Side-chain replacements in a nanobody against a ribosomal subunit interface protein

The surface covered by this nanobody was mostly a face of beta strands, with an exposed tryptophan and leucine among polar and charged side chains, and a loop and a helix at its margins. It belonged to a ribosomal subunit interface protein from unclassified Betaproteobacteria. All structures and binding outcomes here were computer predictions, not measurements.

Target: MEPDSIRALIEHQSAELRALFPQITDCHSALEQWSEDGERRHSLWLDIRWPQRQALVSGPALHDAQAAVDAAFRLARERVAPTARA

Starting nanobody: EVQLVESGGGLVQPGGSLRLSCAASGGISSDDIMGWFRQAPGKEREFVAAIELSSGRKAYADSVKGRFTISADNSKNTAYLQMNSLKPEDTAVYYCAKTNYGPDADWGQGTLVTVSS

The predicted pose of the binder on its target:
């Protein structure tokens, strides 16, 4: 695990998400990593907040850490889009 | 309307343990994520732990990994947070949340956990 490069990717994607949704006040993440049948798995969970609202995203479990981060943020955009839920 | 009721908070010494429960009166489904958050005075509400009910997958904040365990009993519509090795900085009101991947979540009233000698 290279936490510095994964953290940099998460911070970059968080900044892009906040640029898309400027009302977001906090984007907190939890990266879960484990081994299953000798294979590494990664899943990024996101806690996204804006005034009076919060979305919790559970990203898919993937072998590639970058792919897991990308997938979680893609889900975040879909689930926090204000036009469908606001 | 779903109602969430937290219980199990209290006063405990550092190094002690508590188990929090969150009963969901409207039921829970495989689409739900159950989560625990906490808020200390003067601080923002902090993510603690969550469980995706469809998969059993769990996530924890770094500050609690190895010490807290989230679980759920779907037959009882209840989520649990086992808190071990408690520290003074764990002192907070703990809230349960239920969400189904949308921007809105259902919240409980909170249960106070105080870790002090």
């Amino acid at each position: 695990m290279e936490p510095d490069s994964i953290r940099a990717l998460i911070e970059h994607q968080s900044a892009e998400l906040r640029a898309l949704f400027p009302q977001i006040t906090d984007c907190h993440s939890a990266l879960e990593q484990w081994s299953e049948d000798g294979e590494r798995r990664h899943s990024l969970w996101l806690d996204i907040r804006w005034p009076q609202r919060q979305a919790l995203v559970s990203g898919p479990a993937l072998h590639d850490a970058q792919a897991a981060v990308d997938a979680a943020f893609r889900l975040a955009r879909e689930r926090v889009a204000p036009t469908a839920r606001a | 309307e779903v109602q969430l009721v937290e219980s199990g908070g209290g006063l405990v010494q550092p190094g002690g343990s508590l188990r929090l429960s969150c009963a969901a009166s409207g039921g829970i489904s495989s689409d739900d994520i159950m989560g625990w958050f906490r808020q200390a005075p003067g601080k923002e509400r902090e993510f603690v732990a969550a469980i995706e009910l469809s998969s059993g997958r769990k996530a924890y904040a770094d500050s609690v990994k190895g010490r807290f365990t989230i679980s759920a009993d779907n037959s009882k519509n209840t989520a649990y947070l086992q808190m071990n090795s408690l520290k003074p900085e764990d002192t907070a009101v703990y809230y349960c949340a239920k969400t189904n991947y949308g921007p809105d979540a259902d919240w409980g009233q909170g249960t106070l956990v105080t870790v002090s000698s």

Numbering is sequential along each chain, not an antibody scheme. Initially, binder A50, E52 and A59 in CDR2 surrounded target W45, binder I33 and F47 lay against target L56, and CDR3 reached target Q54 and R79. Each candidate was made from, and compared with, the template, meaning the best design up to that point.

1. A105W scored far below the template. In CDR3, the alanine had only grazed target Q54, and with tryptophan the nanobody could not be placed reliably. The loop, as it stood, may have been unable to accommodate the large ring.

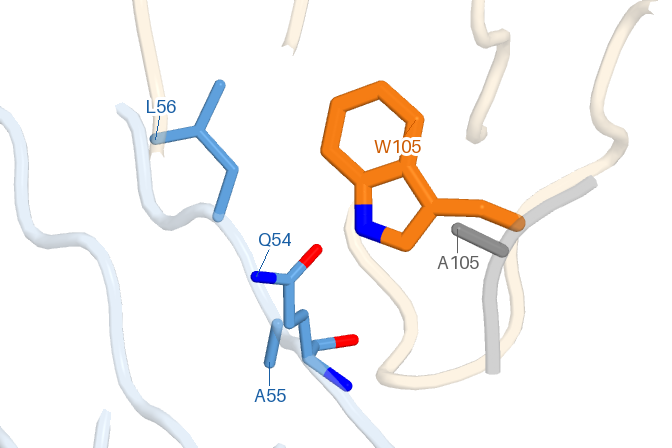
A105W, with the old side chain in gray, the new one in orange and target Q54, A55 and L56 in blue. The close-ups each come from a single predicted structure, whose polar contacts are dashed; some don't hold up in repeat predictions, and the text doesn't count them.

2. A50I+K58H was strongly disfavored by the calculation. In CDR2, A50 had rested on target W45, while K58 was peripheral. No dependable complex emerged. Isoleucine may have crowded the tryptophan, but neither replacement was tested alone.

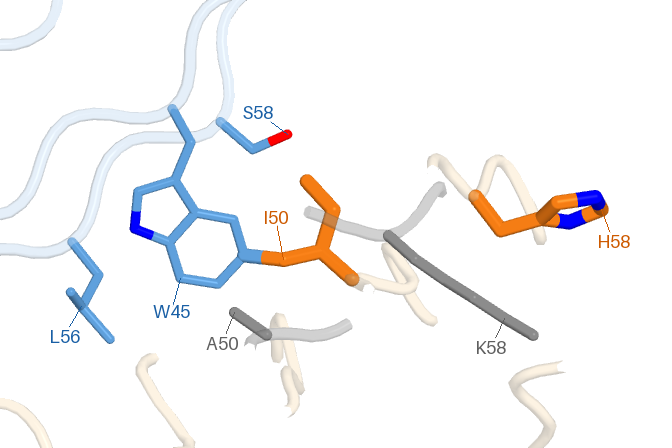
A50I+K58H beside target W45, L56 and S58.

3. E52N+G102V gave a large predicted loss. Binder E52 had leaned on target W45 and hydrogen-bonded to target S58, while G102 in CDR3 had skimmed the surface. The binding mode became uncertain, and either a lost bond or a stiffer loop could have been responsible.

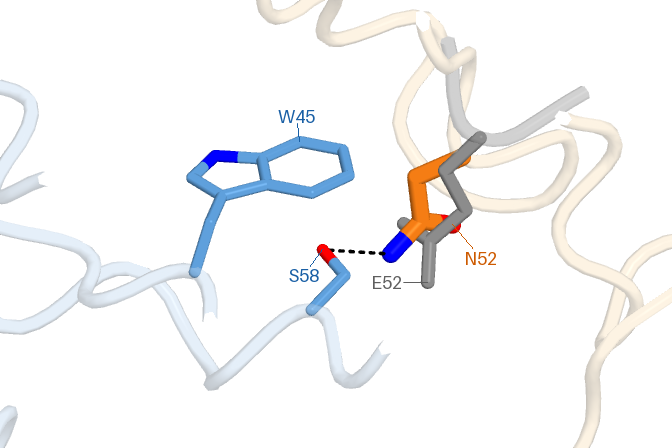
E52N beside target W45 and S58.

4. With E52D, predicted affinity was much lower, and the docking was unresolved. Aspartate kept the charge but was one methylene shorter, suggesting that glutamate's reach toward target S58 mattered.

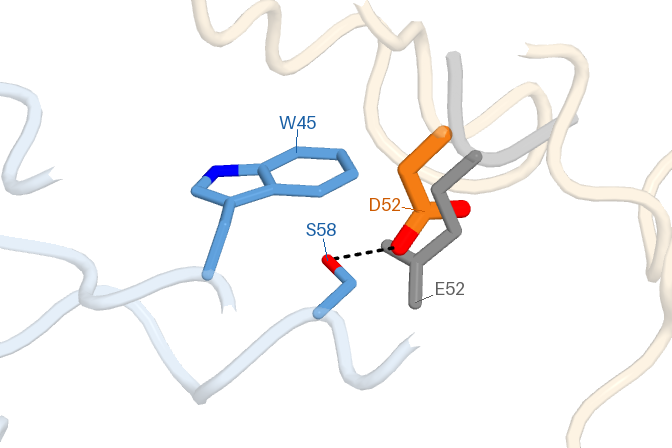
E52D beside target W45 and S58.

5. R57Y+A59L underperformed badly in silico. In CDR2, R57 had hydrogen-bonded to target S43 and the backbone of target G59, while A59 had nestled against target E32 and W45. Without a trustworthy structure, lost bonds and added bulk both remained plausible causes.

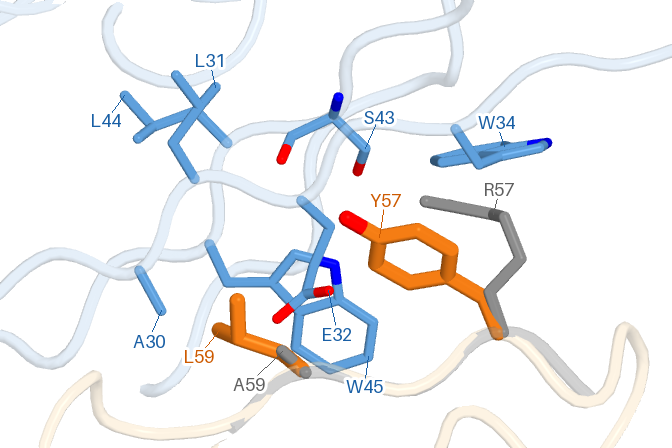
R57Y+A59L laid onto the template's pose, with target E32, S43 and W45.

6. K58S+T99Q scored above the template and took its place. Binder position 58 stayed marginal. In CDR3, T99 had hardly reached target L56, whereas Q99 lay against target A55 and L56 and hydrogen-bonded to the latter's backbone. A longer amide suits an exposed strand backbone, although the pairing left each replacement's share unknown.

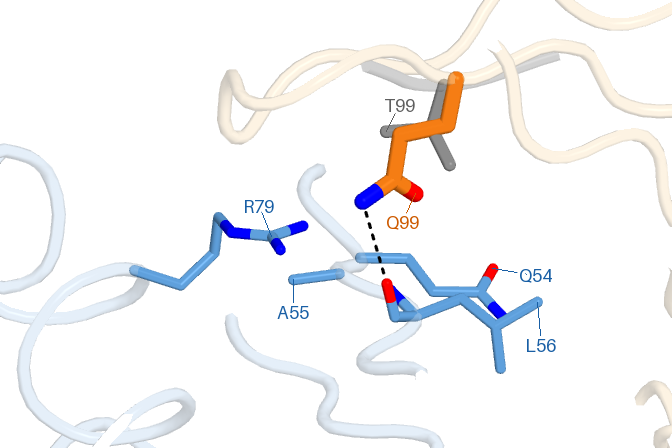
T99Q beside target Q54, A55, L56 and R79.

7. R57M+A59F brought a steep predicted loss, with no settled placement. Methionine could not supply arginine's hydrogen bonds to target S43 and G59, and phenylalanine probably needed more room than target E32 and W45 allowed. Either might have sufficed.

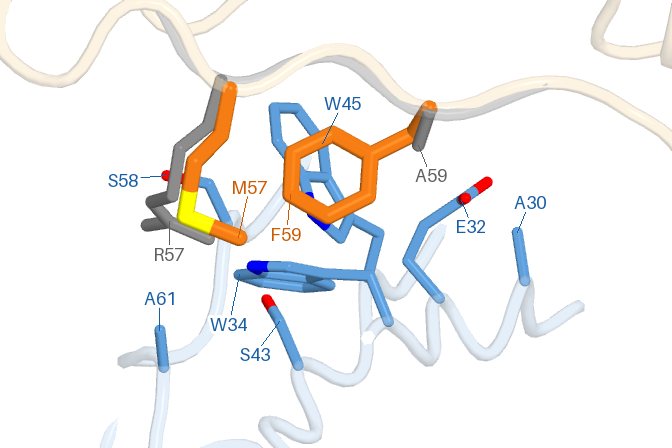
R57M+A59F laid onto the template's pose, with target E32, S43 and W45.

8. A105W, on the template carrying K58S+T99Q, was heavily disfavored by the calculation. The alanine had made no consistent contact and the candidate yielded no reliable complex, so contacts did not explain the result.

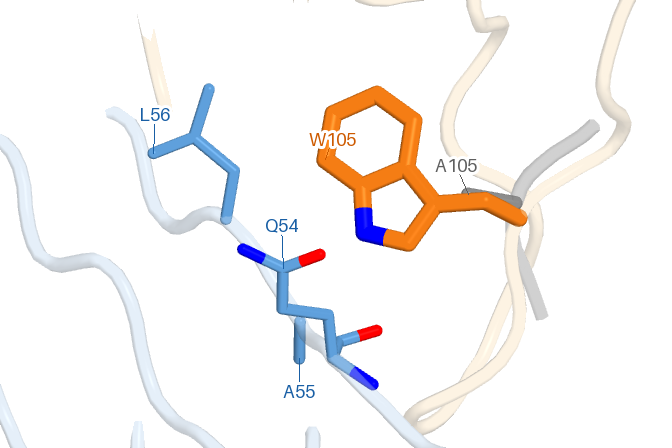
A105W beside target Q54, A55 and L56.

9. P103N produced a predicted gain and was carried forward. The CDR3 proline had rested against target W50 and T83, whereas asparagine hydrogen-bonded through its backbone to target R79. Binder Y101 lost its own backbone bond to that arginine, and binder I33 left target L56. This exchange did not obviously account for the gain, though removing proline may have let the loop settle differently.

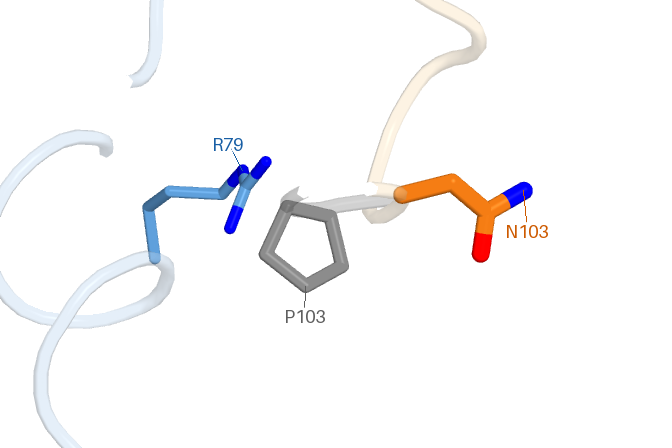
P103N beside target R79, with the previous binder laid onto the new pose.

10. E52W scored far below the template, leaving the nanobody's position in doubt. An indole could in principle stack on target W45, but it probably sacrificed glutamate's bond to target S58 and added too much bulk.

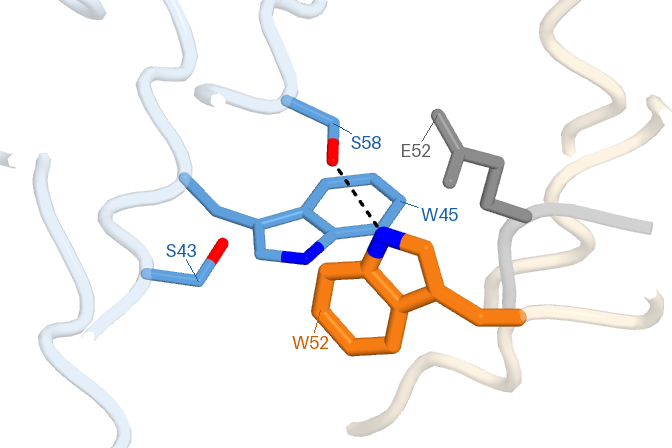
E52W beside target S43, W45 and S58.

11. A105W, on the template that now included P103N, outperformed it in silico and was kept. Where alanine had made no lasting contact, tryptophan lay across target Q54 and L56 and hydrogen-bonded to the Q54 backbone. Binder Q99 and N103 gained side-chain bonds to target R79, and binder I33 met target W45. Binder F37, E52 and R57 lost their packing against target Q54, W45 and W34, respectively. Only P103N distinguished this from candidate 8, so the altered loop probably allowed the ring to fit.

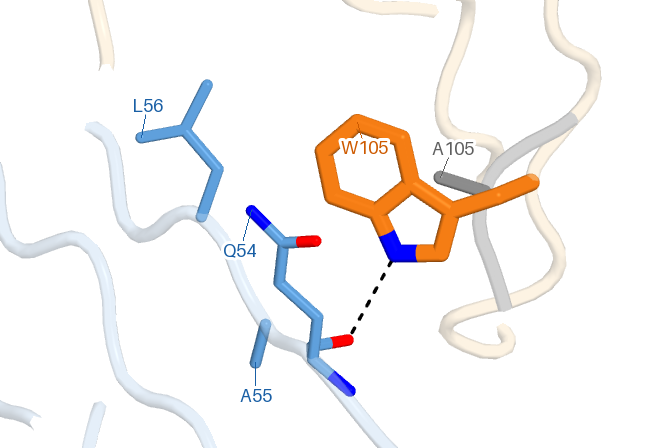
A105W beside target Q54, A55 and L56.

12. A59D lowered predicted affinity sharply, and no credible arrangement was found. Replacing the methyl group that touched target E32 and W45 with a carboxylate likely caused both crowding and charge repulsion.

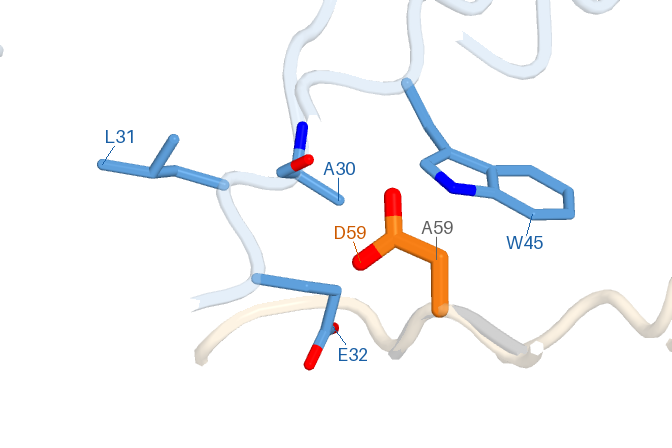
A59D laid onto the template's pose, with target A30, L31, E32 and W45.

13. The calculation strongly disfavored R57Q and could not dock it convincingly. Glutamine can donate hydrogen bonds, but being shorter and neutral, it probably could not bridge target S43 and G59 as arginine had.

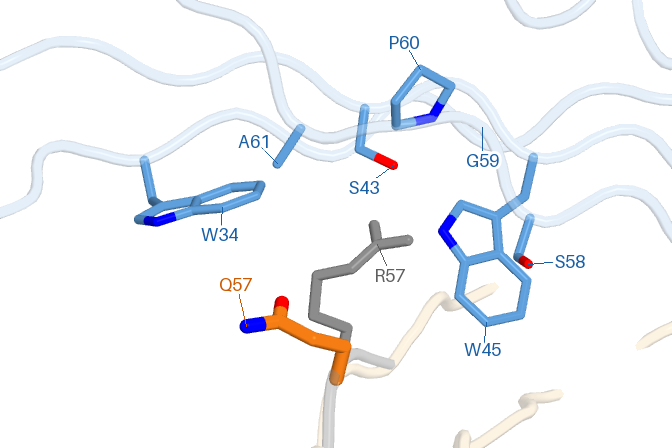
R57Q laid onto the template's pose, with target W34, S43, W45 and G59.

14. Q99W led to a large predicted loss and an ill-defined complex. Glutamine had hydrogen-bonded to both the target L56 backbone and target R79. Its amide can donate and accept, whereas an indole only donates and may also have been too large.

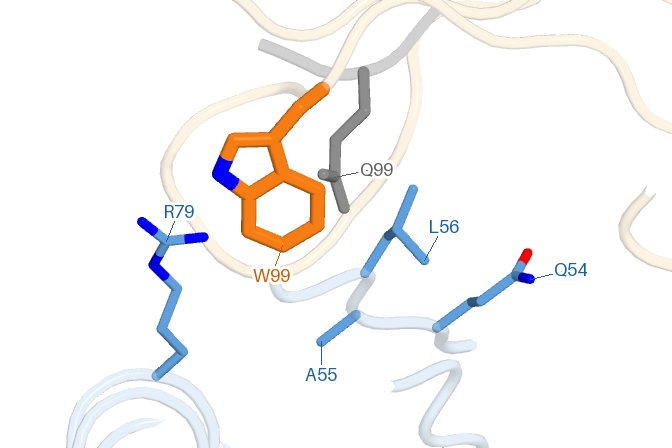
Q99W beside target Q54, A55, L56 and R79.

15. R57K scored below the template, though the complex remained defined. Lysine kept the bond to the target G59 backbone, lay against target W34 and W45, and bonded to target S58 instead of S43. Binder E52 lost its bond to target S58, while binder F37 regained target Q54 and binder N103 bonded to the target R79 backbone. A long cation apparently preserved the binding mode without fully replacing arginine's branched head.

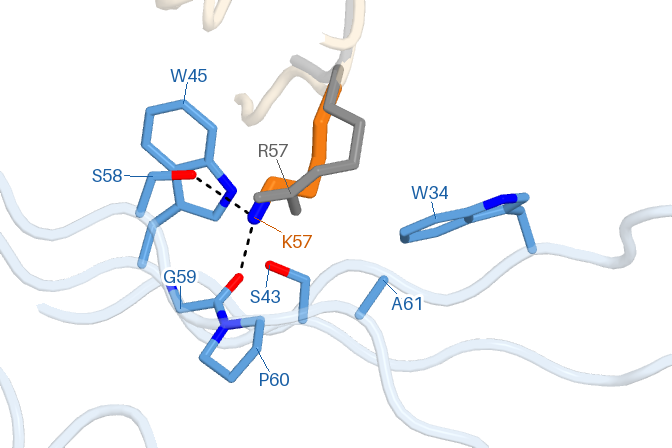
R57K beside target W34, S43, W45, S58 and G59.

16. A59T underperformed by a wide margin in silico, with no secure fit. Even this modest, neutral enlargement was not tolerated, pointing to tight space against target E32 and W45.

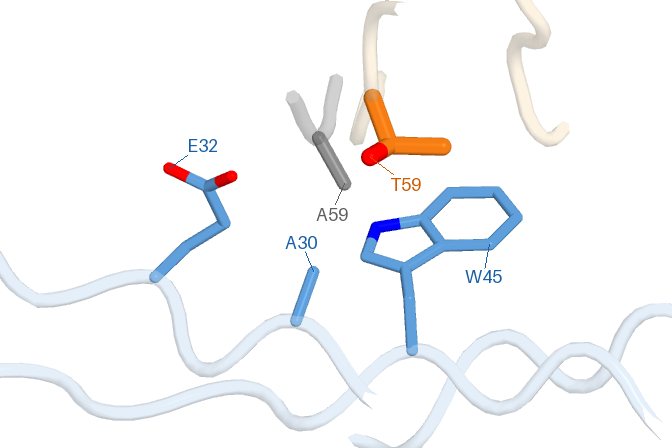
A59T beside target A30, E32 and W45.

17. For R57V, predicted affinity was far lower and the geometry uncertain. Short, nonpolar valine had no way to reproduce the bonds to target S43 and G59, which likely explained the loss.

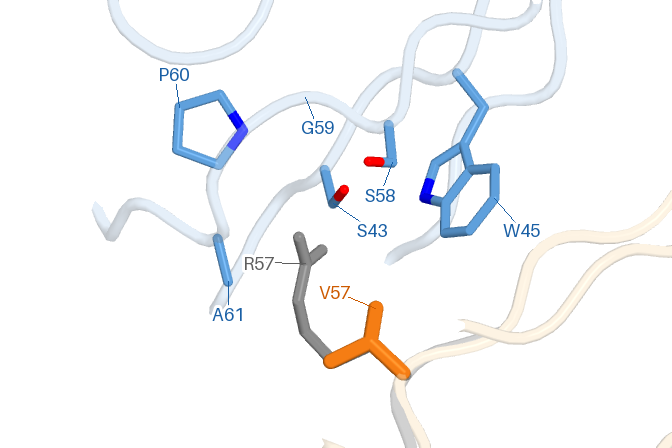
R57V laid onto the template's pose, with target S43, W45, S58 and G59.

18. S58D in the binder scored far below the template. Serine had only brushed target E32 and W45, and the candidate gave no reliable structure to inspect. Since lysine and serine had both been accommodated, repulsion from target E32 was a reasonable guess.

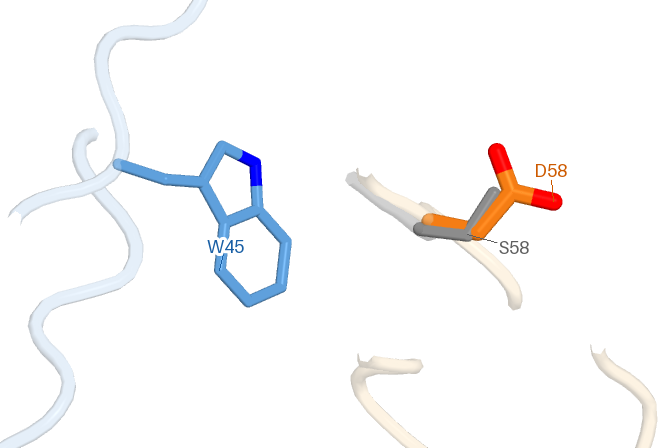
Binder S58D beside target W45.

The best design overall was candidate 11, carrying K58S+T99Q+P103N+A105W. It scored far above the starting nanobody, and its interface was modelled with confidence.

Final nanobody: EVQLVESGGGLVQPGGSLRLSCAASGGISSDDIMGWFRQAPGKEREFVAAIELSSGRSAYADSVKGRFTISADNSKNTAYLQMNSLKPEDTAVYYCAKQNYGNDWDWGQGTLVTVSS

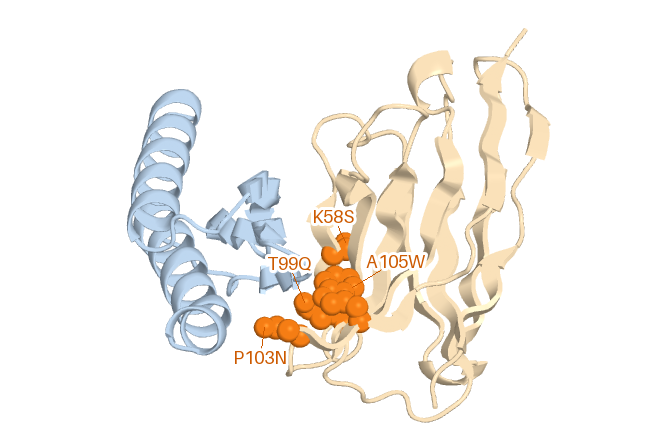
The final complex, with the target in pale blue, the binder in pale orange and the side chains that differ from the start as orange spheres.

The predictions favored keeping the CDR2 contacts around target W45. That meant a small alanine at binder 59 and probably at 50, a glutamate at 52 long enough to reach target S58, and an arginine at 57 spanning target S43 and G59. Untested binder positions added support, with I33 on target W45, F47 on target L56 and K65 in a salt bridge with target E32.

In CDR3, the predictions favored side chains that engaged the target's strand backbone and R79: amides at binder 99 and 103, and tryptophan at 105, but only once asparagine had replaced proline at 103. They disfavored enlarging binder 59, shortening or bulking up 52, replacing arginine at 57, putting tryptophan at 99, and placing aspartate at 58 or 59 near target E32.